The target is a TadE/TadG family type IV pilus assembly protein from Micrococcaceae, possibly a single domain of it.

Target sequence: MVLGIFEFGRAFNIQISLSEAAREAARYAAIHQSDSTYSVGDAQAAGVAAAPTVDLAPGDITITSSGTSPCNVEVNISYSTPWMTGFPGLVPGMPAELDISGTGVMRCGG

Starting binder sequence: NPYDEEEDELRDLREAQRLFQKLVRVVLSGKGGKKARRLAKKLLKKLKKFPNMYKMMKPFIKFIL

Structure prediction before any mutation:
Amino acid sequence: MVLGIFEFGRAFNIQISLSEAAREAARYAAIHQSDSTYSVGDAQAAGVAAAPTVDLAPGDITITSSGTSPCNVEVNISYSTPWMTGFPGLVPGMPAELDISGTGVMRCGG
Amino acid sequence: NPYDEEEDELRDLREAQRLFQKLVRVVLSGKGGKKARRLAKKLLKKLKKFPNMYKMMKPFIKFIL
Repeated sequence: MVLGIFEFGRAFNIQISLSEAAREAARYAAIHQSDSTYSVGDAQAAGVAAAPTVDLAPGDITITSSGTSPCNVEVNISYSTPWMTGFPGLVPGMPAELDISGTGVMRCGG
Repeated sequence: NPYDEEEDELRDLREAQRLFQKLVRVVLSGKGGKKARRLAKKLLKKLKKFPNMYKMMKPFIKFIL
């Protein structure tokens, strides 16, 4: 019981952090992608920095810009990590690893 | 507005976290039953927009109730 509480507390924090990171990466790209010095790596770095407690790599963050009037930036983050304890293995139907994704969408152009 | 909906989603996640903590306290107190099932239903409803969390939480709730 107590170990399961710890594992799910961690899972909630990761999910929240990925959602915040995706939103920040999307915001950065939406604001800066028209700058001559901009690269997608800059927006990926902004996302990584927004989730300091999650060991994200820039490659975990996918950034897609599409459209004109409206222009949209869509960010998708996929993160997979082992459970920290053996407790989830005792629960029927529990996934073998902790897999969490986050999404953010921002309007661009302007 | 999609940007307002994303803020609502983060709010829903934080609320789900609160519901989980409350559910755990009720189960650990031995006063489960009706209150625990009601909290579990609310929690799972909030997690429907987060399928990975839903997929993990559902079997855990079944295990502890």

All structures and outcomes described here were computed from models of the binding interface, and none was measured.

The first trial, E6D/L10M in the binder's first helix, was predicted to stabilize the complex and became the running best. The shorter D6 kept the hydrogen bond to the backbone of target V105 but stopped packing against G104. L10 had rested against target E20, whereas the flexible M10 lay against S19 and R23. Binder P2 also picked up target V105. The new methionine packing may have helped, though neither replacement was tested alone.

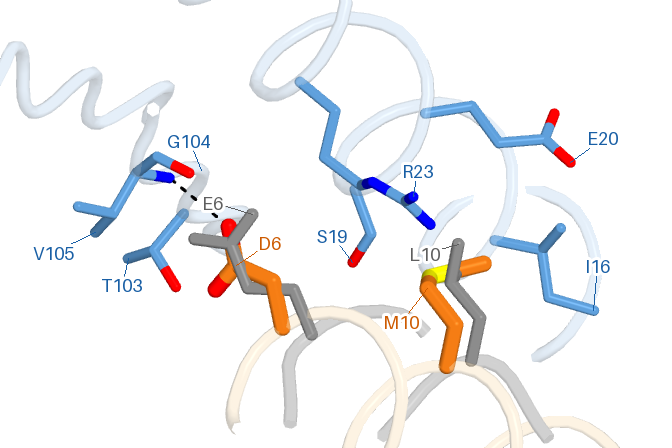
E6D/L10M near target S19, E20, R23, G104 and V105, with old side chains in gray, new ones in orange and target residues in blue. Dashes in these pictures mark polar contacts in a single prediction; the description keeps to bonds found in a majority of the models.

Q17H/V27L/F63Y ranked higher and was carried forward. In the first helix, H17 gave up the glutamine's hydrogen bond to target N13 but touched I16 as well as F12, while L27 stayed on target M1. In the third helix, Y63 kept the phenylalanine's contacts with target F87 and V91. Binder D6 and N52 lost hydrogen bonds, so hydrophobic fit may have mattered more here than those polar links.

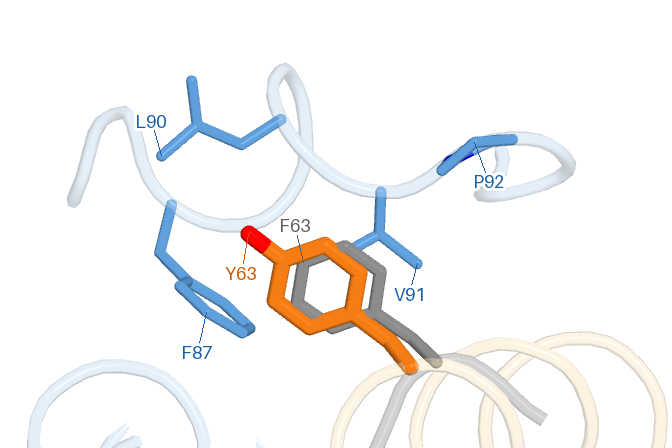
F63Y beside target F87, L90, V91 and P92.

Computed binding was essentially unchanged by Y3I/H17I/L28V, and the running best stood. I3 held on to target V105 and M106 but lost the tyrosine's hydrogen bonds to C71 and N72 and its packing on R107. I17 touched only target F12, and V28 fell short of I5. Gains elsewhere, including binder F20 against target I5, may have offset these losses.

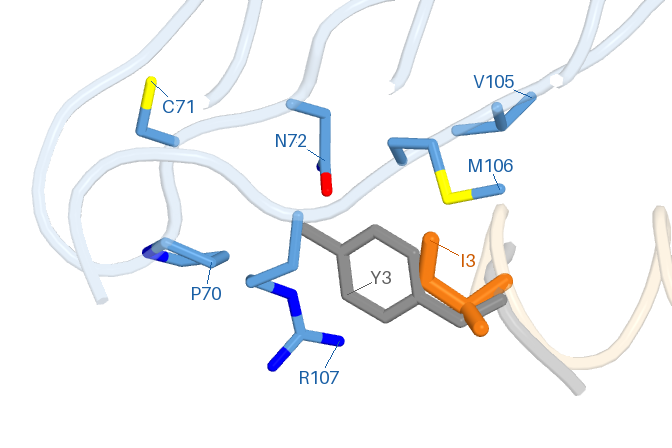
Y3I with target C71, N72, V105, M106 and R107.

L28A/L43Q was predicted to destabilize the complex and was dropped. A28 could not reach target I5, but valine had lost the same contact in a neutral trial. That casts more suspicion on Q43 in the second helix, which still touched target F12 but offered its ring a polar amide in place of leucine. Binder M57 also came away from F12.

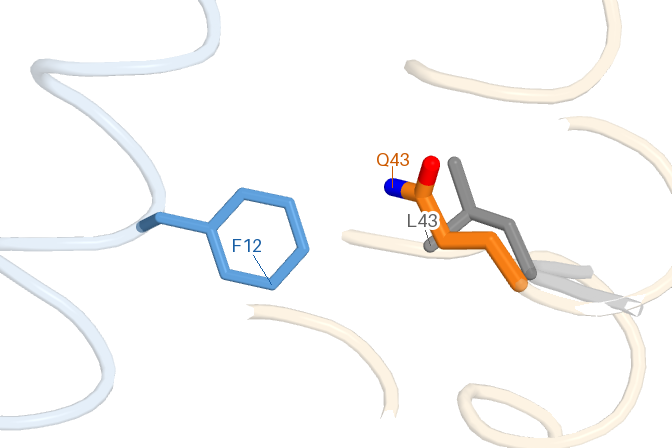
L43Q next to target F12.

With L47F/K55E, computed binding went down sharply. F47, in the second helix, still met target F12, but binder M57 lost that residue and Y63 lost target F87. K55, in the third helix, had only grazed target G93 and P95, and E55 made no lasting contact. The larger ring may have disturbed packing around F12, or the new negative charge may have been unwelcome near target E97 and D99.

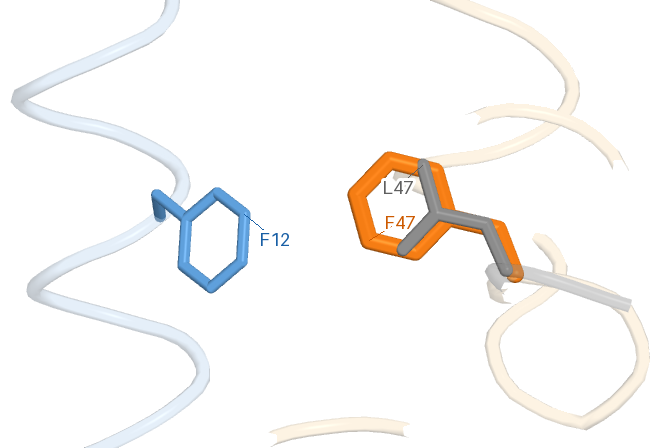
L47F next to target F12.

E7L/F50L ranked far lower than the running best. Position 7, in the first helix, only brushed target R23 with either side chain, though leucine removed a complementary charge. F50, in the loop before the third helix, had packed against target Q15, and L50 lost that contact. Binder L47 and N52 also lost their hold on target F12 and D99, which suggests that the ring supported this stretch of the interface.

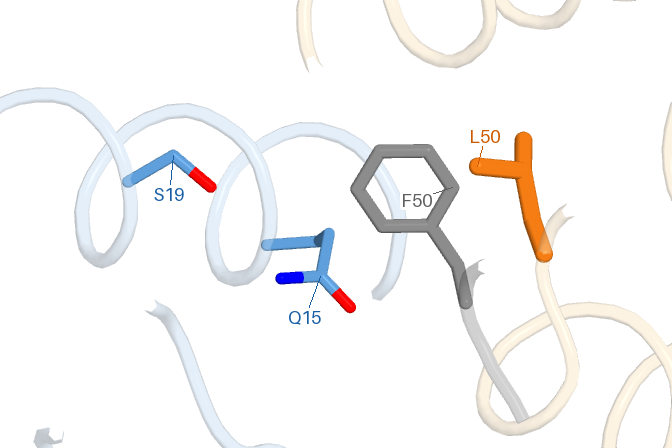
F50L with target Q15 and S19.

M53E/Y63S, both in the third helix, was predicted to destabilize the complex severely. M53 had nestled against target A11, F12 and Q15, whereas E53 hardly reached Q15. S63 lost the tyrosine's contacts with target F87 and V91. Each replacement took a large side chain off a mostly nonpolar surface, and either could account for the fall.

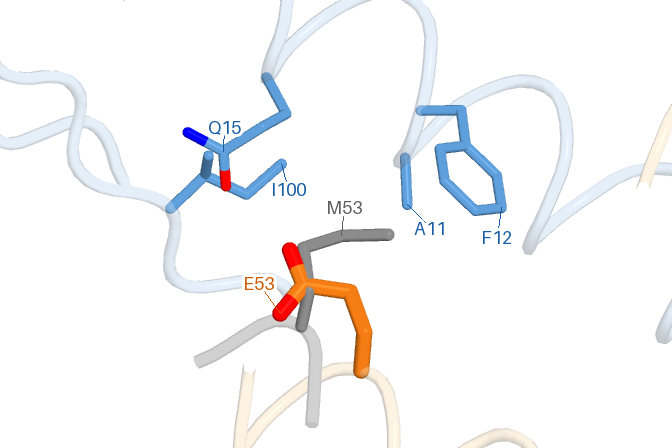
M53E with target A11, F12, Q15 and I100.

Computed binding went up with M56R/P59A, which became the running best. M56 had packed against target F8, W83, P95, L98 and I100. R56 kept all but I100, added M94, hydrogen-bonded to the E97 backbone and formed a salt bridge with D99. Arginine seems suited to this site because its long stem can cover nonpolar residues while its charged tip reaches polar partners. A59 touched target M94 where proline had touched G93, and removing a proline may also have steadied the third helix.

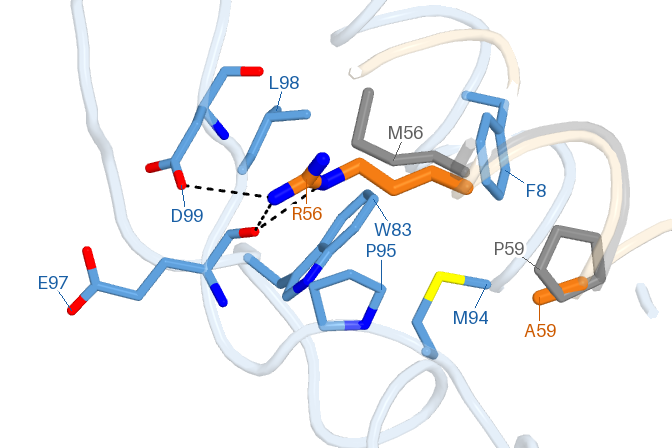
M56R/P59A among target F8, W83, M94, P95, E97, L98 and D99.

E7A/F60L ranked lower and was set aside. A7, like the glutamate, made only glancing contact with target R23. In the third helix, L60 retained target F8 and F87 but lost G4. A glycine leaves a hollow on a helix surface, which the phenylalanine ring probably filled better, although the lost charge at binder position 7 may have contributed.

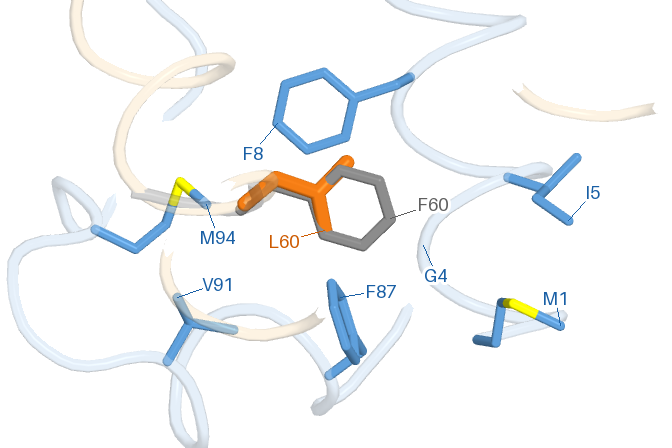
F60L with target G4, F8 and F87 and their neighbors.

K55I/M57L/Y63W made little difference to the ranking and was not kept. I55 rested on target P95 as the lysine had, and L57 preserved the methionine's contacts with target F8 and F12. W63 stayed on target V91 while trading F87 and P92 for L90. These third-helix positions appeared to accept other sizable nonpolar side chains.

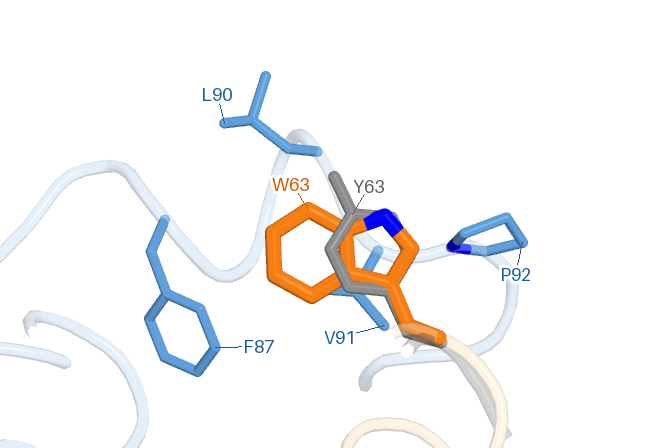
Y63W beside target F87, L90, V91 and P92.

F20M/F60D ranked far lower, and the binder could no longer be placed on the target with confidence. F20, in the first helix, had packed against target F8 and F12, and F60 against G4, F8 and F87. No new contacts could be read, but removing both rings from target F8 while bringing a charge to that hydrophobic surface was a plausible cause.

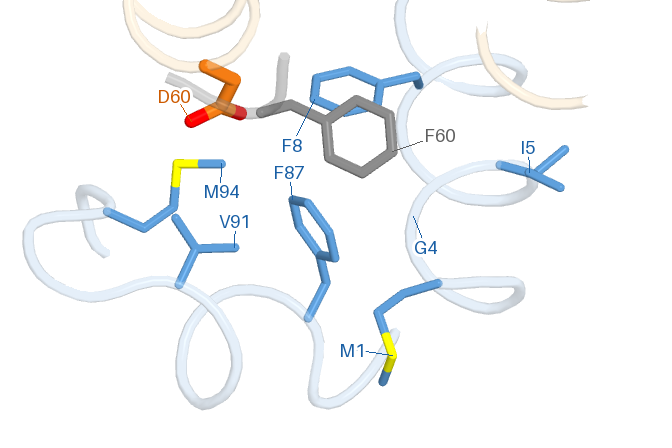
F60D with target G4, F8 and F87 and their neighbors.

E9R/V24A, both in the first helix, was predicted to stabilize the complex and became the running best. R9 hydrogen-bonded to target T103 just as the glutamate had. A24 still touched target I5, and binder L27 now reached I5 too. The smaller side chain may have let the helix settle closer, while arginine may have eased repulsion along an acidic stretch of the binder. The contacts did not separate these possibilities.

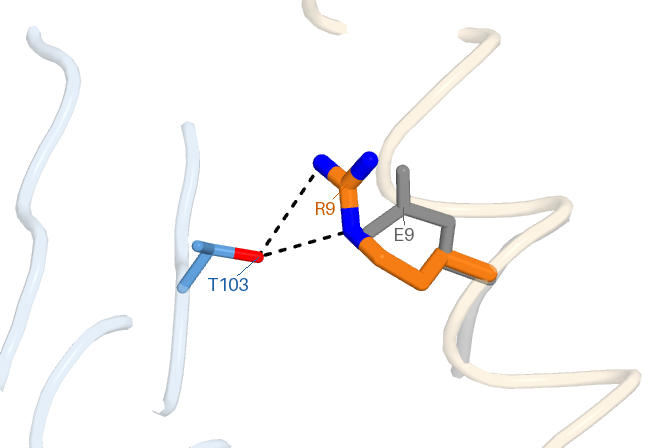
E9R next to target T103.

Computed binding went down with E7D/L13F. D7 remained at the fringe of target R23, and F13, in the first helix, met the same target F12, Q15 and I16 as the leucine. Nearer the start of that helix, binder Y3 lost target R107, and D6 lost G104 and a hydrogen bond with R23. The bulkier ring may have nudged the helix outward without gaining a partner.

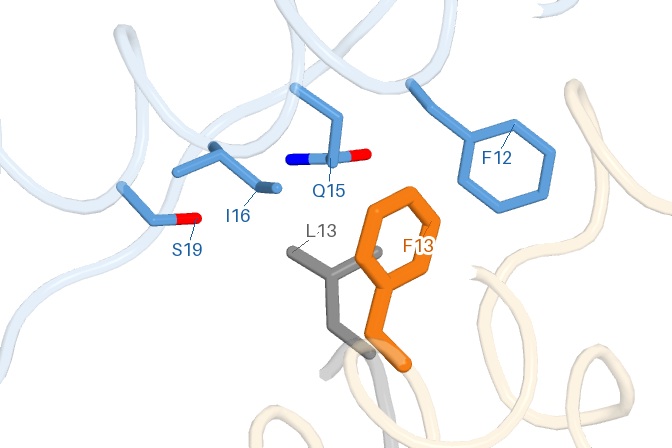
L13F with target F12, Q15, I16 and S19.

Y3V/Y63H ranked about level with the running best, which was retained. V3 kept target R107 and exchanged V105 for M106, again suggesting that binder position 3 did not need a ring. H63 kept target V91 but let go of F87 and P92, so the tyrosine's wider coverage appeared dispensable.

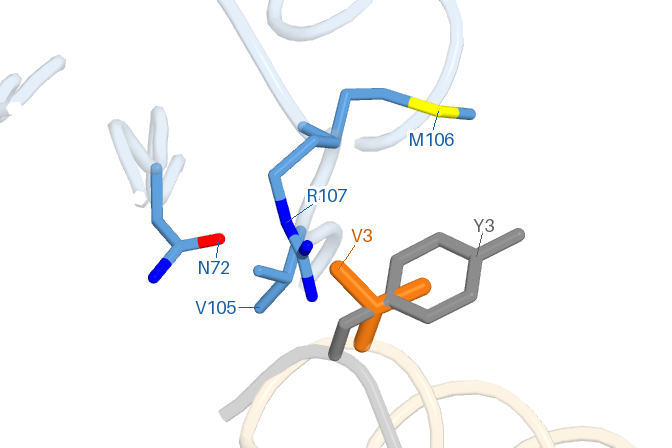
Y3V with target N72, V105, M106 and R107.

F20V/L27S was predicted to destabilize the complex greatly. F20 had spanned target I5, F8, G9 and F12, while V20 reached only F8 and F12. The small, polar S27 merely skimmed target M1, V2 and I5, where leucine had packed against M1 and I5. Binder A24 and L28 also slipped off I5. New contacts, including a hydrogen bond from binder H17 to target N13, apparently could not make up for the lost hydrophobic packing.

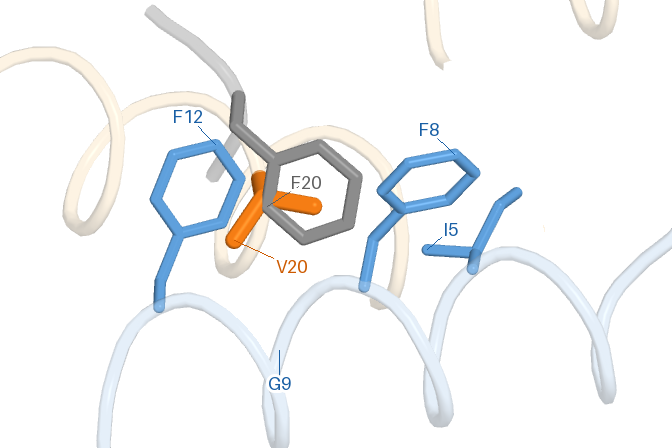
F20V with target I5, F8, G9 and F12.

A24S/L47D/F60L sent computed binding down steeply. S24 stayed on target I5, and this time L60 kept all of the phenylalanine's partners. D47, however, lost target F12, and nearby binder F50, N52 and M53 lost target Q15, D99 and F8, respectively. A charge at a hydrophobic packing position was the likeliest culprit, though it was not isolated.

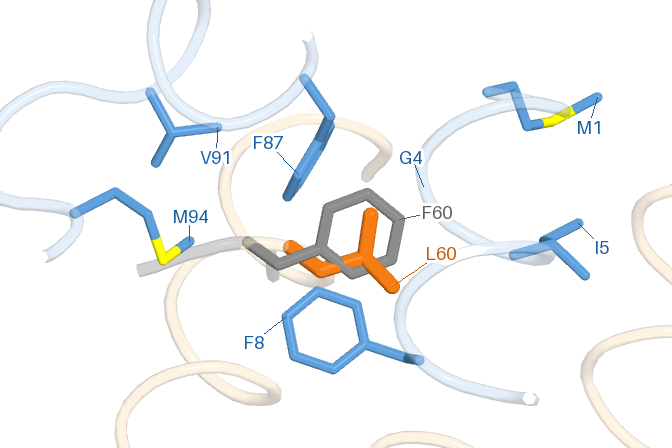
F60L with target G4, F8 and F87 and their neighbors.

L43W/Y63W ranked far lower. W43 packed against target F12, which the leucine by now scarcely touched, and W63 added target L90 to the tyrosine's partners, while binder M53 lost target F8. The added contacts did not explain the fall. Since W63 had been tolerated in an earlier combination, W43 was the stronger suspect, perhaps because it crowded the binder's own core.

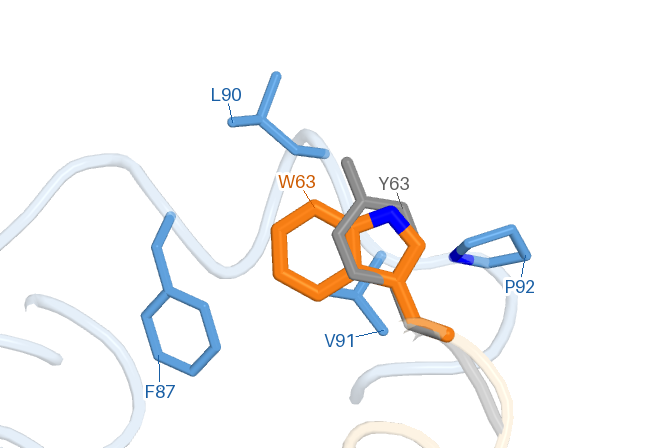
Y63W beside target F87, L90, V91 and P92.

K55L/M57I left computed binding much where it was and was not adopted. L55 took over the lysine's contact with target P95. The branched I57 kept target F8 but lost F12, and binder M53 came off F8. Both replaced positions again seemed tolerant of aliphatic side chains.

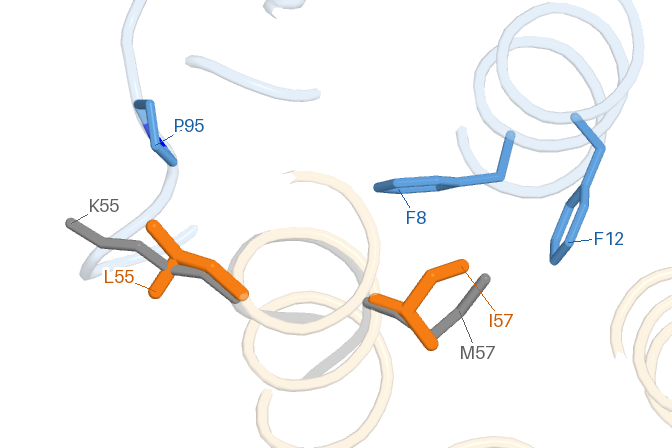
K55L/M57I with target F8, F12 and P95.

F20M/A24I was predicted to destabilize the complex and was discarded. M20 retained only target F12, giving up I5, F8 and G9. I24 still touched target I5, but binder L27 no longer did, reversing the gain seen with alanine. Methionine probably could not match the ring's broad face, and isoleucine may have held the helices apart.

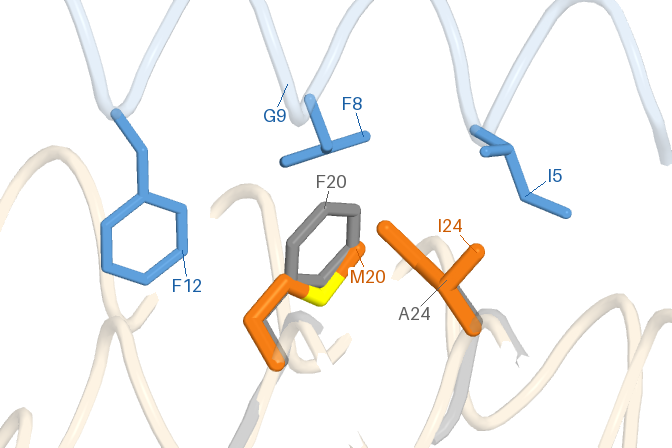
F20M/A24I with target I5, F8, G9 and F12.

The best design overall was the one reached with E9R/V24A, carrying E6D/E9R/L10M/Q17H/V24A/V27L/M56R/P59A/F63Y. It ranked far higher than the start, and its interface was predicted with confidence.

Final binder sequence: NPYDEDEDRMRDLREAHRLFQKLARVLLSGKGGKKARRLAKKLLKKLKKFPNMYKRMKAFIKYIL

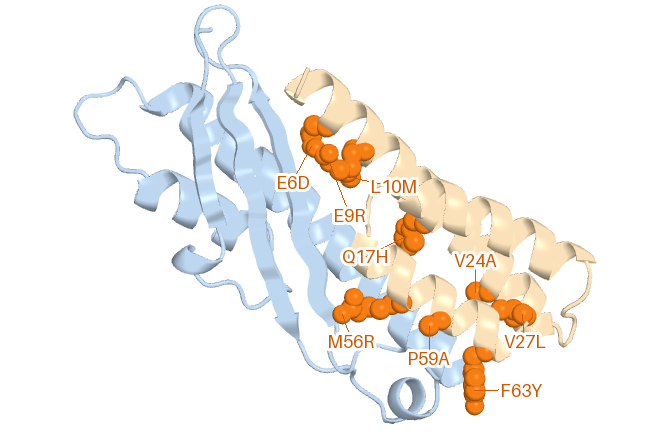
The whole final complex, with the target in pale blue, the binder in pale orange and side chains that differ from the start as orange spheres.

The predictions favored a binder that covered the target's hydrophobic helix face, especially I5, F8 and F12, along with F87 and V91. With replacements always tested together, the case for each position remained an inference. Phenylalanine was preferred at binder positions 20 and 60, opposite target G9 and G4, and at 50 against target Q15. Around target F12, the favored binder residues were leucine at 13, 43 and 47 and methionine at 53. A small A24 with a longer L27 suited target I5 and M1. At the polar edges, the predictions favored binder R56 reaching target E97 and D99, and D6, R9 and M10 meeting target V105, T103 and R23.

Binder position 3 tolerated smaller nonpolar residues, 55 and 57 accepted leucine or isoleucine, and 63 accepted several aromatic rings. The predictions argued against acidic residues at 47, 53, 55 and 60, serine at 24, 27 and 63, and extra bulk at 13, 24, 43 and 47. Every trial that replaced binder E7 also ranked lower, so it was safest left alone despite its slight contact with target R23.